The target is the flagellar protein FlgN from Paenibacillus: MAIKQLVLILNRLTEVHEALLETGQEKKQAIIQNDVPLLNQLTSKENKLIKQMGQFEQQRTLVTNDFLLSKGYKASDRITVAEIAKLIFNAEEKGSLLEAQEKLVNVLHELKRVNEINQELVRQSLDFIEFSIDVMSGSEEEWSYRHPDQSAPKSQRAGLFDTRA

The starting nanobody, numbered sequentially along its chain, is: QVQLQESGGGLVQAGSSLRLACAATGSNSIFSIMGWYRQAPGKQRGMVAIIGRSGSTNYADSVKGRFTISRDNAKNTVYLQMNSLKPEDTATYYCHALDLDGGSSSDALADYWGQGTQVTVSS

Here is the predicted structure of the unmutated complex.
């Protein structure tokens, strides 16, 4: 039961990351085409998906600790899917968990690649606009957000990637 | 069908306490996750606190140390004790219950929501 719950949440995390991947691929085309209205729309969709991902990550951590408590172990913020799998005797449950982890890890790798490409394209486009006409619009809707190179891109997402169940 | 009924909301001054309760009816099972979400006008609904069947909890950073979630599985009820309330806690608070045991593997229809109860904190 508790392992089925964890698998369901990992599958939801995979679905949200697949939606982010699709959005990132559309965002790439919008950057190339200099389609600012579409880029703004896709960024708003991206922000909604990131919030949803945060909710599922909270649920994943909760279900993981609930499983540990139900087995007489102490709660842990750092336990991995591999460590949880060692506590599972049922081969079907263990296999389902490892499969769900593998799917999520694969999507995360692809999403990282797409995000890196889009960050570089945005930098190039921003540099071009600044170079061409000294008017980076005062519109808060276009480029008022943080420059991509100011993000802390990997450390804050490590918990999602380590599959800390 | 499953119905969630919130109670305990109201208008209070900053620094006061409120206790929300949410009773679930129409289900024989103990929900995998119960919790509280809130939505201020013009904002997206966000998690406040969630609690698992065996008592594990997660809190939003903005409420840690001030709010305490608990559940009574025999009554199918979840509670939110809200202490040291701030004006920024003003929102509609929604009860949420998630049944991961009875739904399909990716079926969001296993989510149940209450109608919401208003909490208003004046300065």
């Amino acid at each position: 039961m508790a392992i089925k719950q964890l698998v369901l949440i990992l599958n939801r995390l995979t679905e949200v990351h697949e939606a982010l991947l699709e959005t990132g691929q559309e965002k790439k085309q919008a950057i190339i085409q200099n389609d600012v209205p579409l880029l703004n729309q896709l960024t708003s969709k991206e922000n909604k998906l990131i919030k949803q991902m945060g909710q599922f990550e909270q649920q994943r951590t909760l279900v993981t600790n609930d499983f540990l408590l139900s087995k007489g172990y102490k709660a842990s913020d750092r336990i991995t899917v591999a460590e949880i799998a060692k506590l599972i005797f049922n081969a079907e449950e263990k296999g389902s968990l490892l499969e769900a982890q593998e799917k999520l890890v694969n999507v995360l790798h692809e999403l990282k690649r797409v995000n890196e490409i889009n960050q570089e394209l945005v930098r190039q486009s921003l540099d071009f606009i600044e170079f061409s006409i000294d008017v980076m619009s005062g519109s808060e809707e276009e480029w008022s957000y943080r420059h991509p190179d100011q993000s802390a891109p990997k450390s804050q997402r490590a918990g999602l990637f380590d599959t800390r169940a | 069908q499953v119905q969630l009924q919130e109670s305990g909301g109201g208008l209070v001054q900053a620094g006061s306490s409120l206790r929300l309760a949410c009773a679930a009816t129409g289900s024989n099972s103990i929900f995998s996750i119960m919790g509280w979400y809130r939505q201020a006008p013009g904002k997206q609904r966000g998690m406040v606190a969630i609690i698992g069947r065996s008592g594990s909890t997660n809190y939003a950073d903005s409420v840690k140390g001030r709010f305490t979630i608990s559940r009574d599985n025999a009554k199918n009820t979840v509670y939110l004790q809200m202490n040291s309330l701030k004006p920024e806690d003003t929102a509609t608070y929604y009860c949420h219950a998630l049944d991961l045991d009875g739904g399909s593997s990716s079926d969001a229809l296993a989510d149940y929501w209450g109608q919401g109860t208003q909490v208003t904190v004046s300065s």

All structures and binding effects here are computed predictions, not measurements.

What happens with S to E at position 56 of the binder? This CDR2 serine lies against the target's N65 and D66, hydrogen bonding to D66 and the L62 backbone. The variant ranks far lower than the starting design, our baseline. No reliable pose emerges, perhaps because glutamate is too long and too negative to sit beside D66.

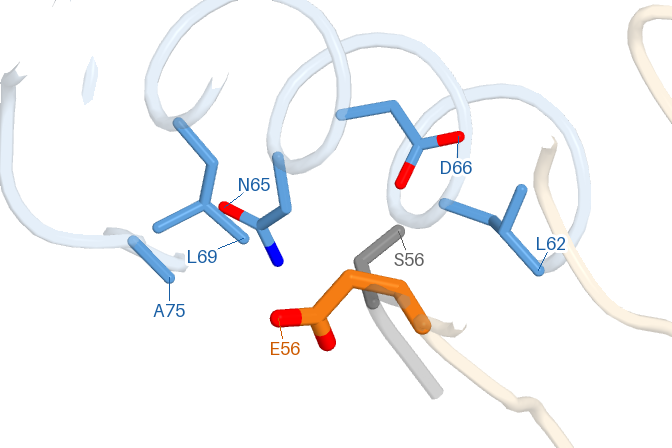
S to E at position 56, old side chain gray and new orange, with target L62, N65 and D66 in blue. Here and below, any dashes link polar atoms that lie close in one sampled model; a bond that most other predictions lack is treated as absent in the text.

How about S to D at position 54, where the serine makes a backbone hydrogen bond with target D66? Predicted affinity decreases sharply. The binder cannot be placed with confidence, and repulsion between the two aspartates is a plausible cause.

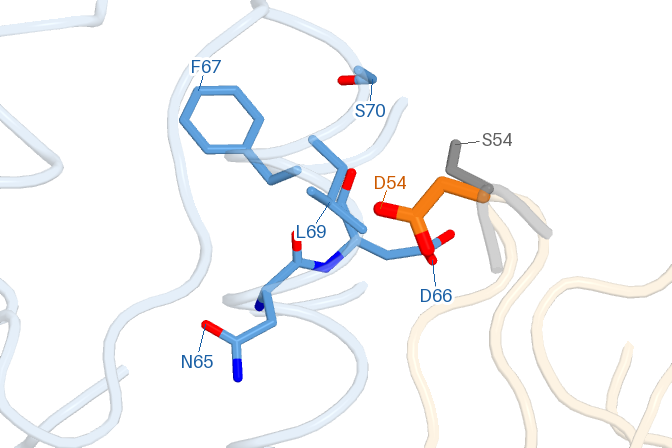
S to D at position 54, overlaid on the baseline pose near target D66, L69 and S70.

What does S to G at position 106 do, given that this CDR3 serine has no stable contact with FlgN? The ranking is essentially unchanged, so the baseline stays. Glycine makes no lasting contact either, which suggests the side chain matters little.

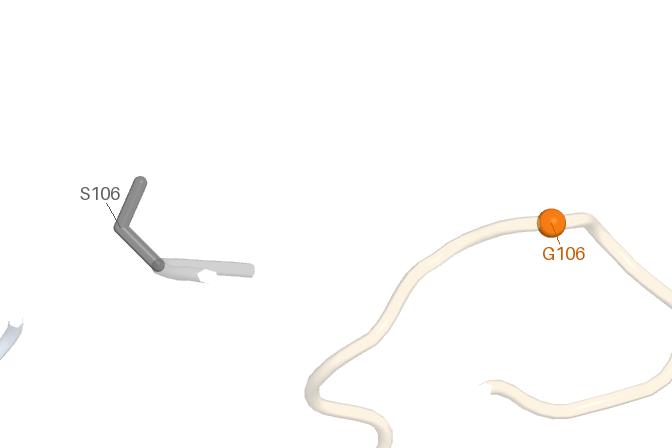
S to G at position 106, with the baseline overlaid on the new pose and no target residue nearby.

And I to P at position 51, whose isoleucine only grazes target L62? The predicted effect is strongly negative. No dependable complex is found. Proline restricts the backbone and lacks an amide hydrogen, so it may distort the strand that supports CDR2.

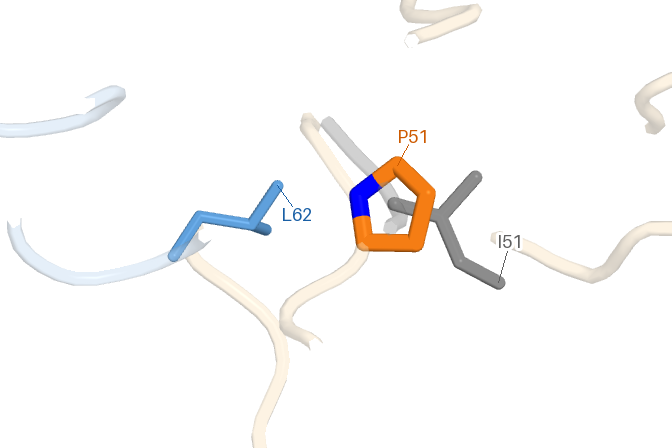
I to P at position 51, overlaid on the baseline pose near target L62.

What of S to R at position 54, back at the serine with a backbone bond to target D66? This variant ranks lower. Arginine keeps that bond and leans on the target's D66 and S70. Binder R45 gains a backbone bond with target K51, but binder S56 loses its bond to the target's L62 backbone. Since both charges fare poorly, this turn may prefer a small, neutral residue.

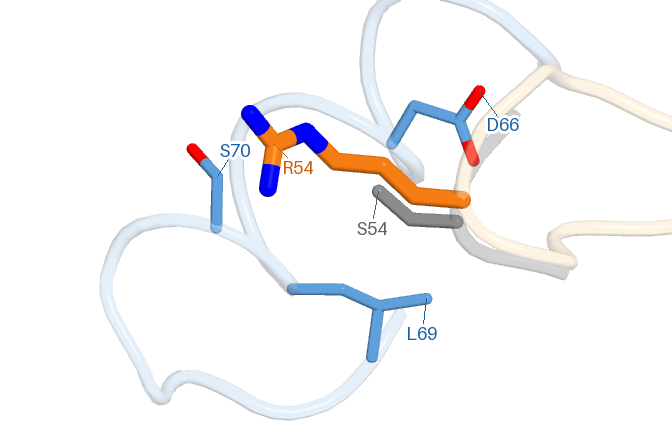
S to R at position 54, with target D66, L69 and S70.

Where does D to S at position 107 lead, when this CDR3 aspartate has no lasting hold on the target? Predicted affinity increases, and the variant becomes the baseline. The serine has no steady partner either, but binder L109 now meets target L8, while binder S56 gives up hydrogen bonds to the target's L62 and D66. Removing the charge may let CDR3 settle differently, though the contacts do not establish why.

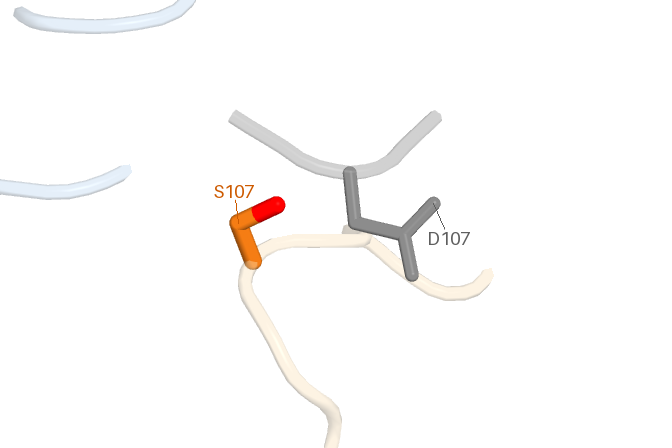
D to S at position 107, with the previous binder overlaid on the new pose and no target residue nearby.

What follows from G to K at position 52, a glycine that just brushes the target's L62 and D66? The replacement is expected to reduce affinity greatly. It yields no trustworthy pose, probably because a long side chain has no room between CDR2 and the target helix.

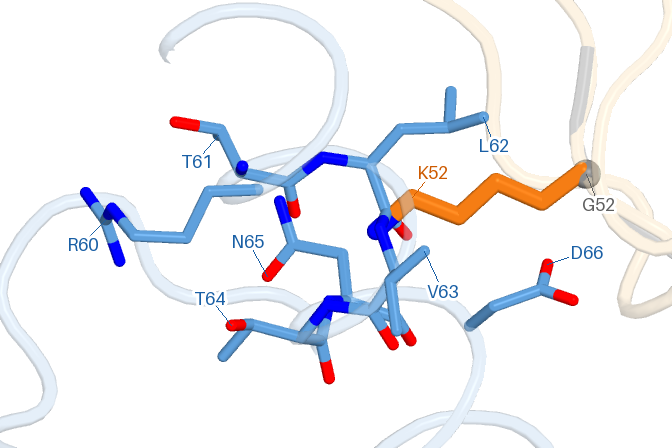
G to K at position 52, overlaid on the baseline pose beside target residues R60 through D66.

How does N to S at position 58 fare? The binder's asparagine hydrogen bonds to the side chain and backbone of target Q58 and rests on target L62. The predicted effect is negative. Serine scarcely reaches L62 and drops the Q58 bonds. It seems too short, and new hydrogen bonds from the binder's Q44 and S56 do not compensate.

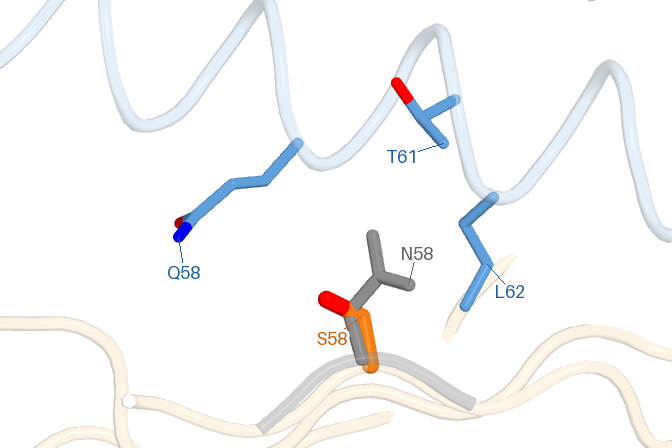
N to S at position 58, with target Q58, T61 and L62.

What would you expect from I to V at position 50, where isoleucine nestles against the target's Q58, Q59 and L62? The variant ranks much lower. Valine retains only L62, and despite gains elsewhere, the binder's I33, Y37 and Q44 lose their packing against target V63, Q55 and K51, respectively. Isoleucine's extra carbon may help seat this whole face of the nanobody.

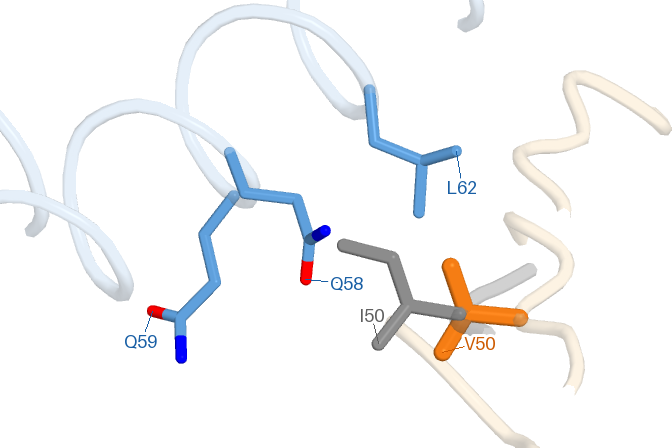
I to V at position 50, with target Q58, Q59 and L62.

What about R to S at position 53, where arginine engages target D66 only through a backbone hydrogen bond? This replacement is expected to enhance affinity, and it joins S107 in the baseline. Serine keeps the backbone bond and adds a side-chain bond to D66. Farther off, the binder's S32 and D99 take over from D101 in bonding to target Q5, and binder L100 trades target I9 for K4. A shorter side chain may simply fit better here.

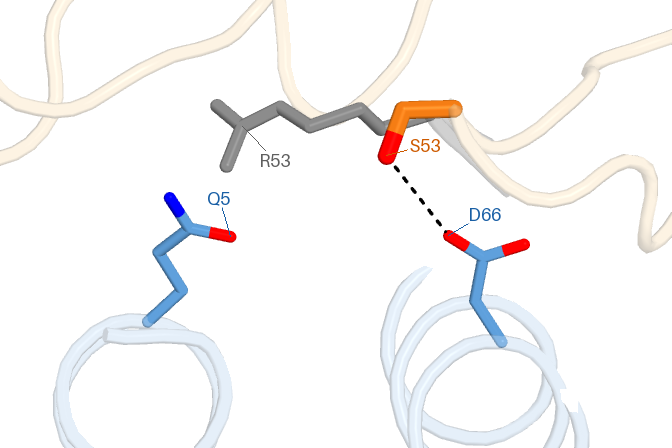
R to S at position 53, with target Q5 and D66.

What comes of S to Q at position 105, a CDR3 serine with a backbone hydrogen bond to target K4? Predicted affinity holds about steady, and the baseline is kept. Glutamine makes the same bond, which presumably depends little on the side chain.

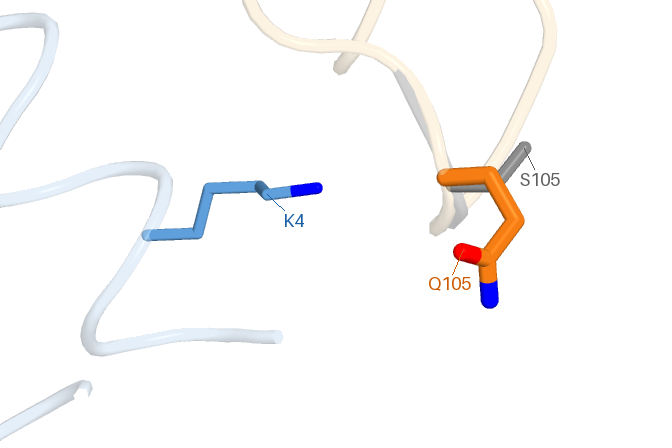
S to Q at position 105, with target K4.

Which way does N to R at position 58 go, with the binder's asparagine still bonded to the side chain and backbone of target Q58? The variant ranks higher and becomes the baseline. Arginine keeps the side-chain bond, lies along the target's T61 and L62, and forms a salt bridge with target D77. Its length and positive charge probably both help, consistent with short serine losing ground here.

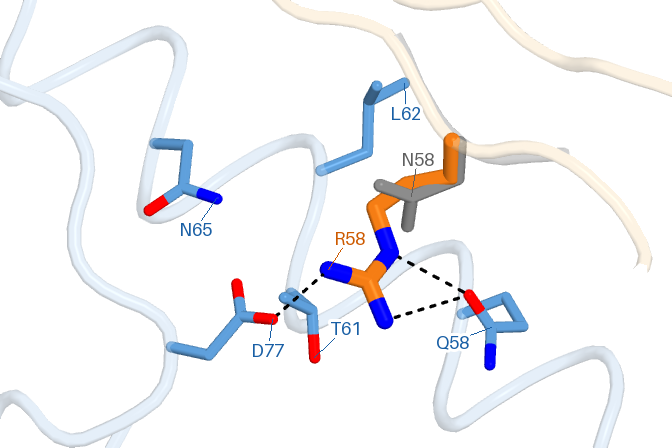
N to R at position 58, with target Q58, T61, L62 and D77.

How does the design respond to S to D at position 53, where serine holds target D66 through backbone and side-chain bonds? The predicted effect is roughly neutral, so serine stays. Aspartate keeps only the backbone bond and puts a like charge near D66, while neighboring CDR2 contacts rearrange. This suggests that serine's advantage over arginine owes more to size than to its hydroxyl.

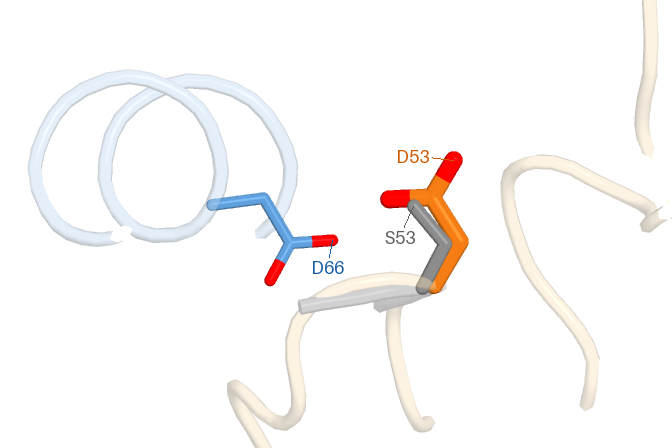
S to D at position 53, with target D66.

What happens with T to D at position 57, a threonine in only glancing contact with target L62? The ranking hardly moves, and the baseline stands. Aspartate skims L62 just as lightly, so its charge probably lies outside the main interface.

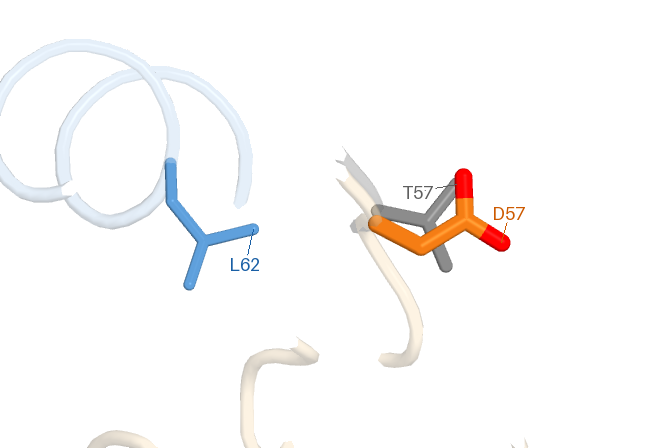
T to D at position 57, with target L62.

And T to M at position 57, which puts a hydrophobic side chain where threonine brushes target L62? Predicted affinity is about the same, and threonine is retained. Methionine also makes only faint contact, suggesting that this side chain points mostly away from FlgN.

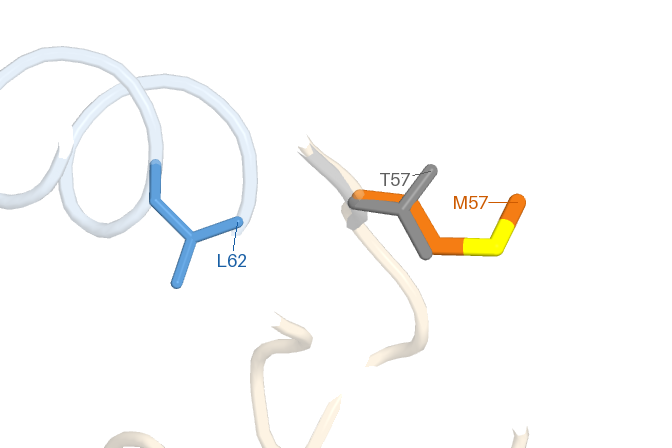
T to M at position 57, with target L62.

What does I to V at position 50 do now that the binder carries S53 and R58? Isoleucine still sits against the target's Q58, Q59 and L62. Predicted affinity decreases steeply. The pose shifts and valine again keeps only L62. Although nearby CDR2 residues gain contacts, binder I33 loses target V63, and binder Y37 loses target Q55 and Q59. The need for isoleucine's bulk appears to persist.

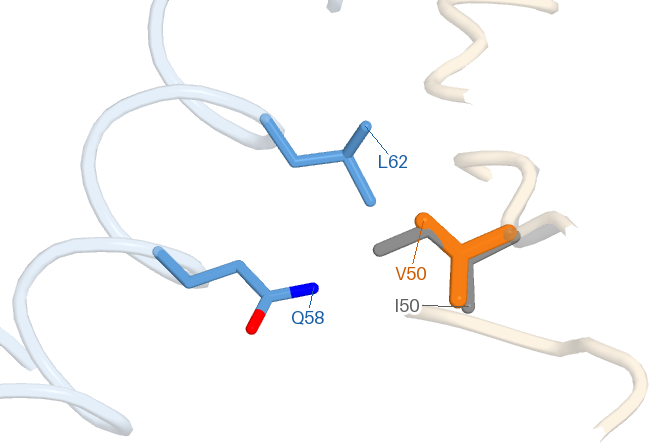
I to V at position 50, with the baseline overlaid on the new pose near target Q58 and L62.

The best design ranks far higher than the start and has a confidently modeled interface. It carries R to S at position 53, N to R at position 58 and D to S at position 107: QVQLQESGGGLVQAGSSLRLACAATGSNSIFSIMGWYRQAPGKQRGMVAIIGSSGSTRYADSVKGRFTISRDNAKNTVYLQMNSLKPEDTATYYCHALDLDGGSSSSALADYWGQGTQVTVSS

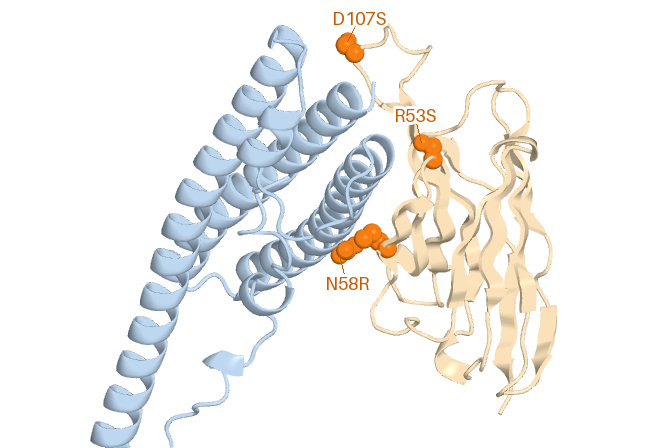
The final complex, with the target pale blue, the binder pale orange and the replaced side chains as orange spheres.

So what does FlgN want from a binder? The predictions favor a CDR2 fitted closely to the target helix from Q58 to D66. On the binder, that means isoleucine at 50, glycine at 52, a short side chain at 53, small neutral residues at 54 and 56, and arginine at 58 to reach target D77. The binder's I33, Y37, Q44 and M47 extend the contact along that helix, while CDR3 meets the target's K4, Q5, L8, I9 and R12, with serine preferred to aspartate at 107. Binder positions 57, 105 and 106 tolerate the replacements tried. The predictions argue against shortening the side chains at 50 or 58, placing proline at 51, and adding bulky or charged residues at 52, 54 or 56.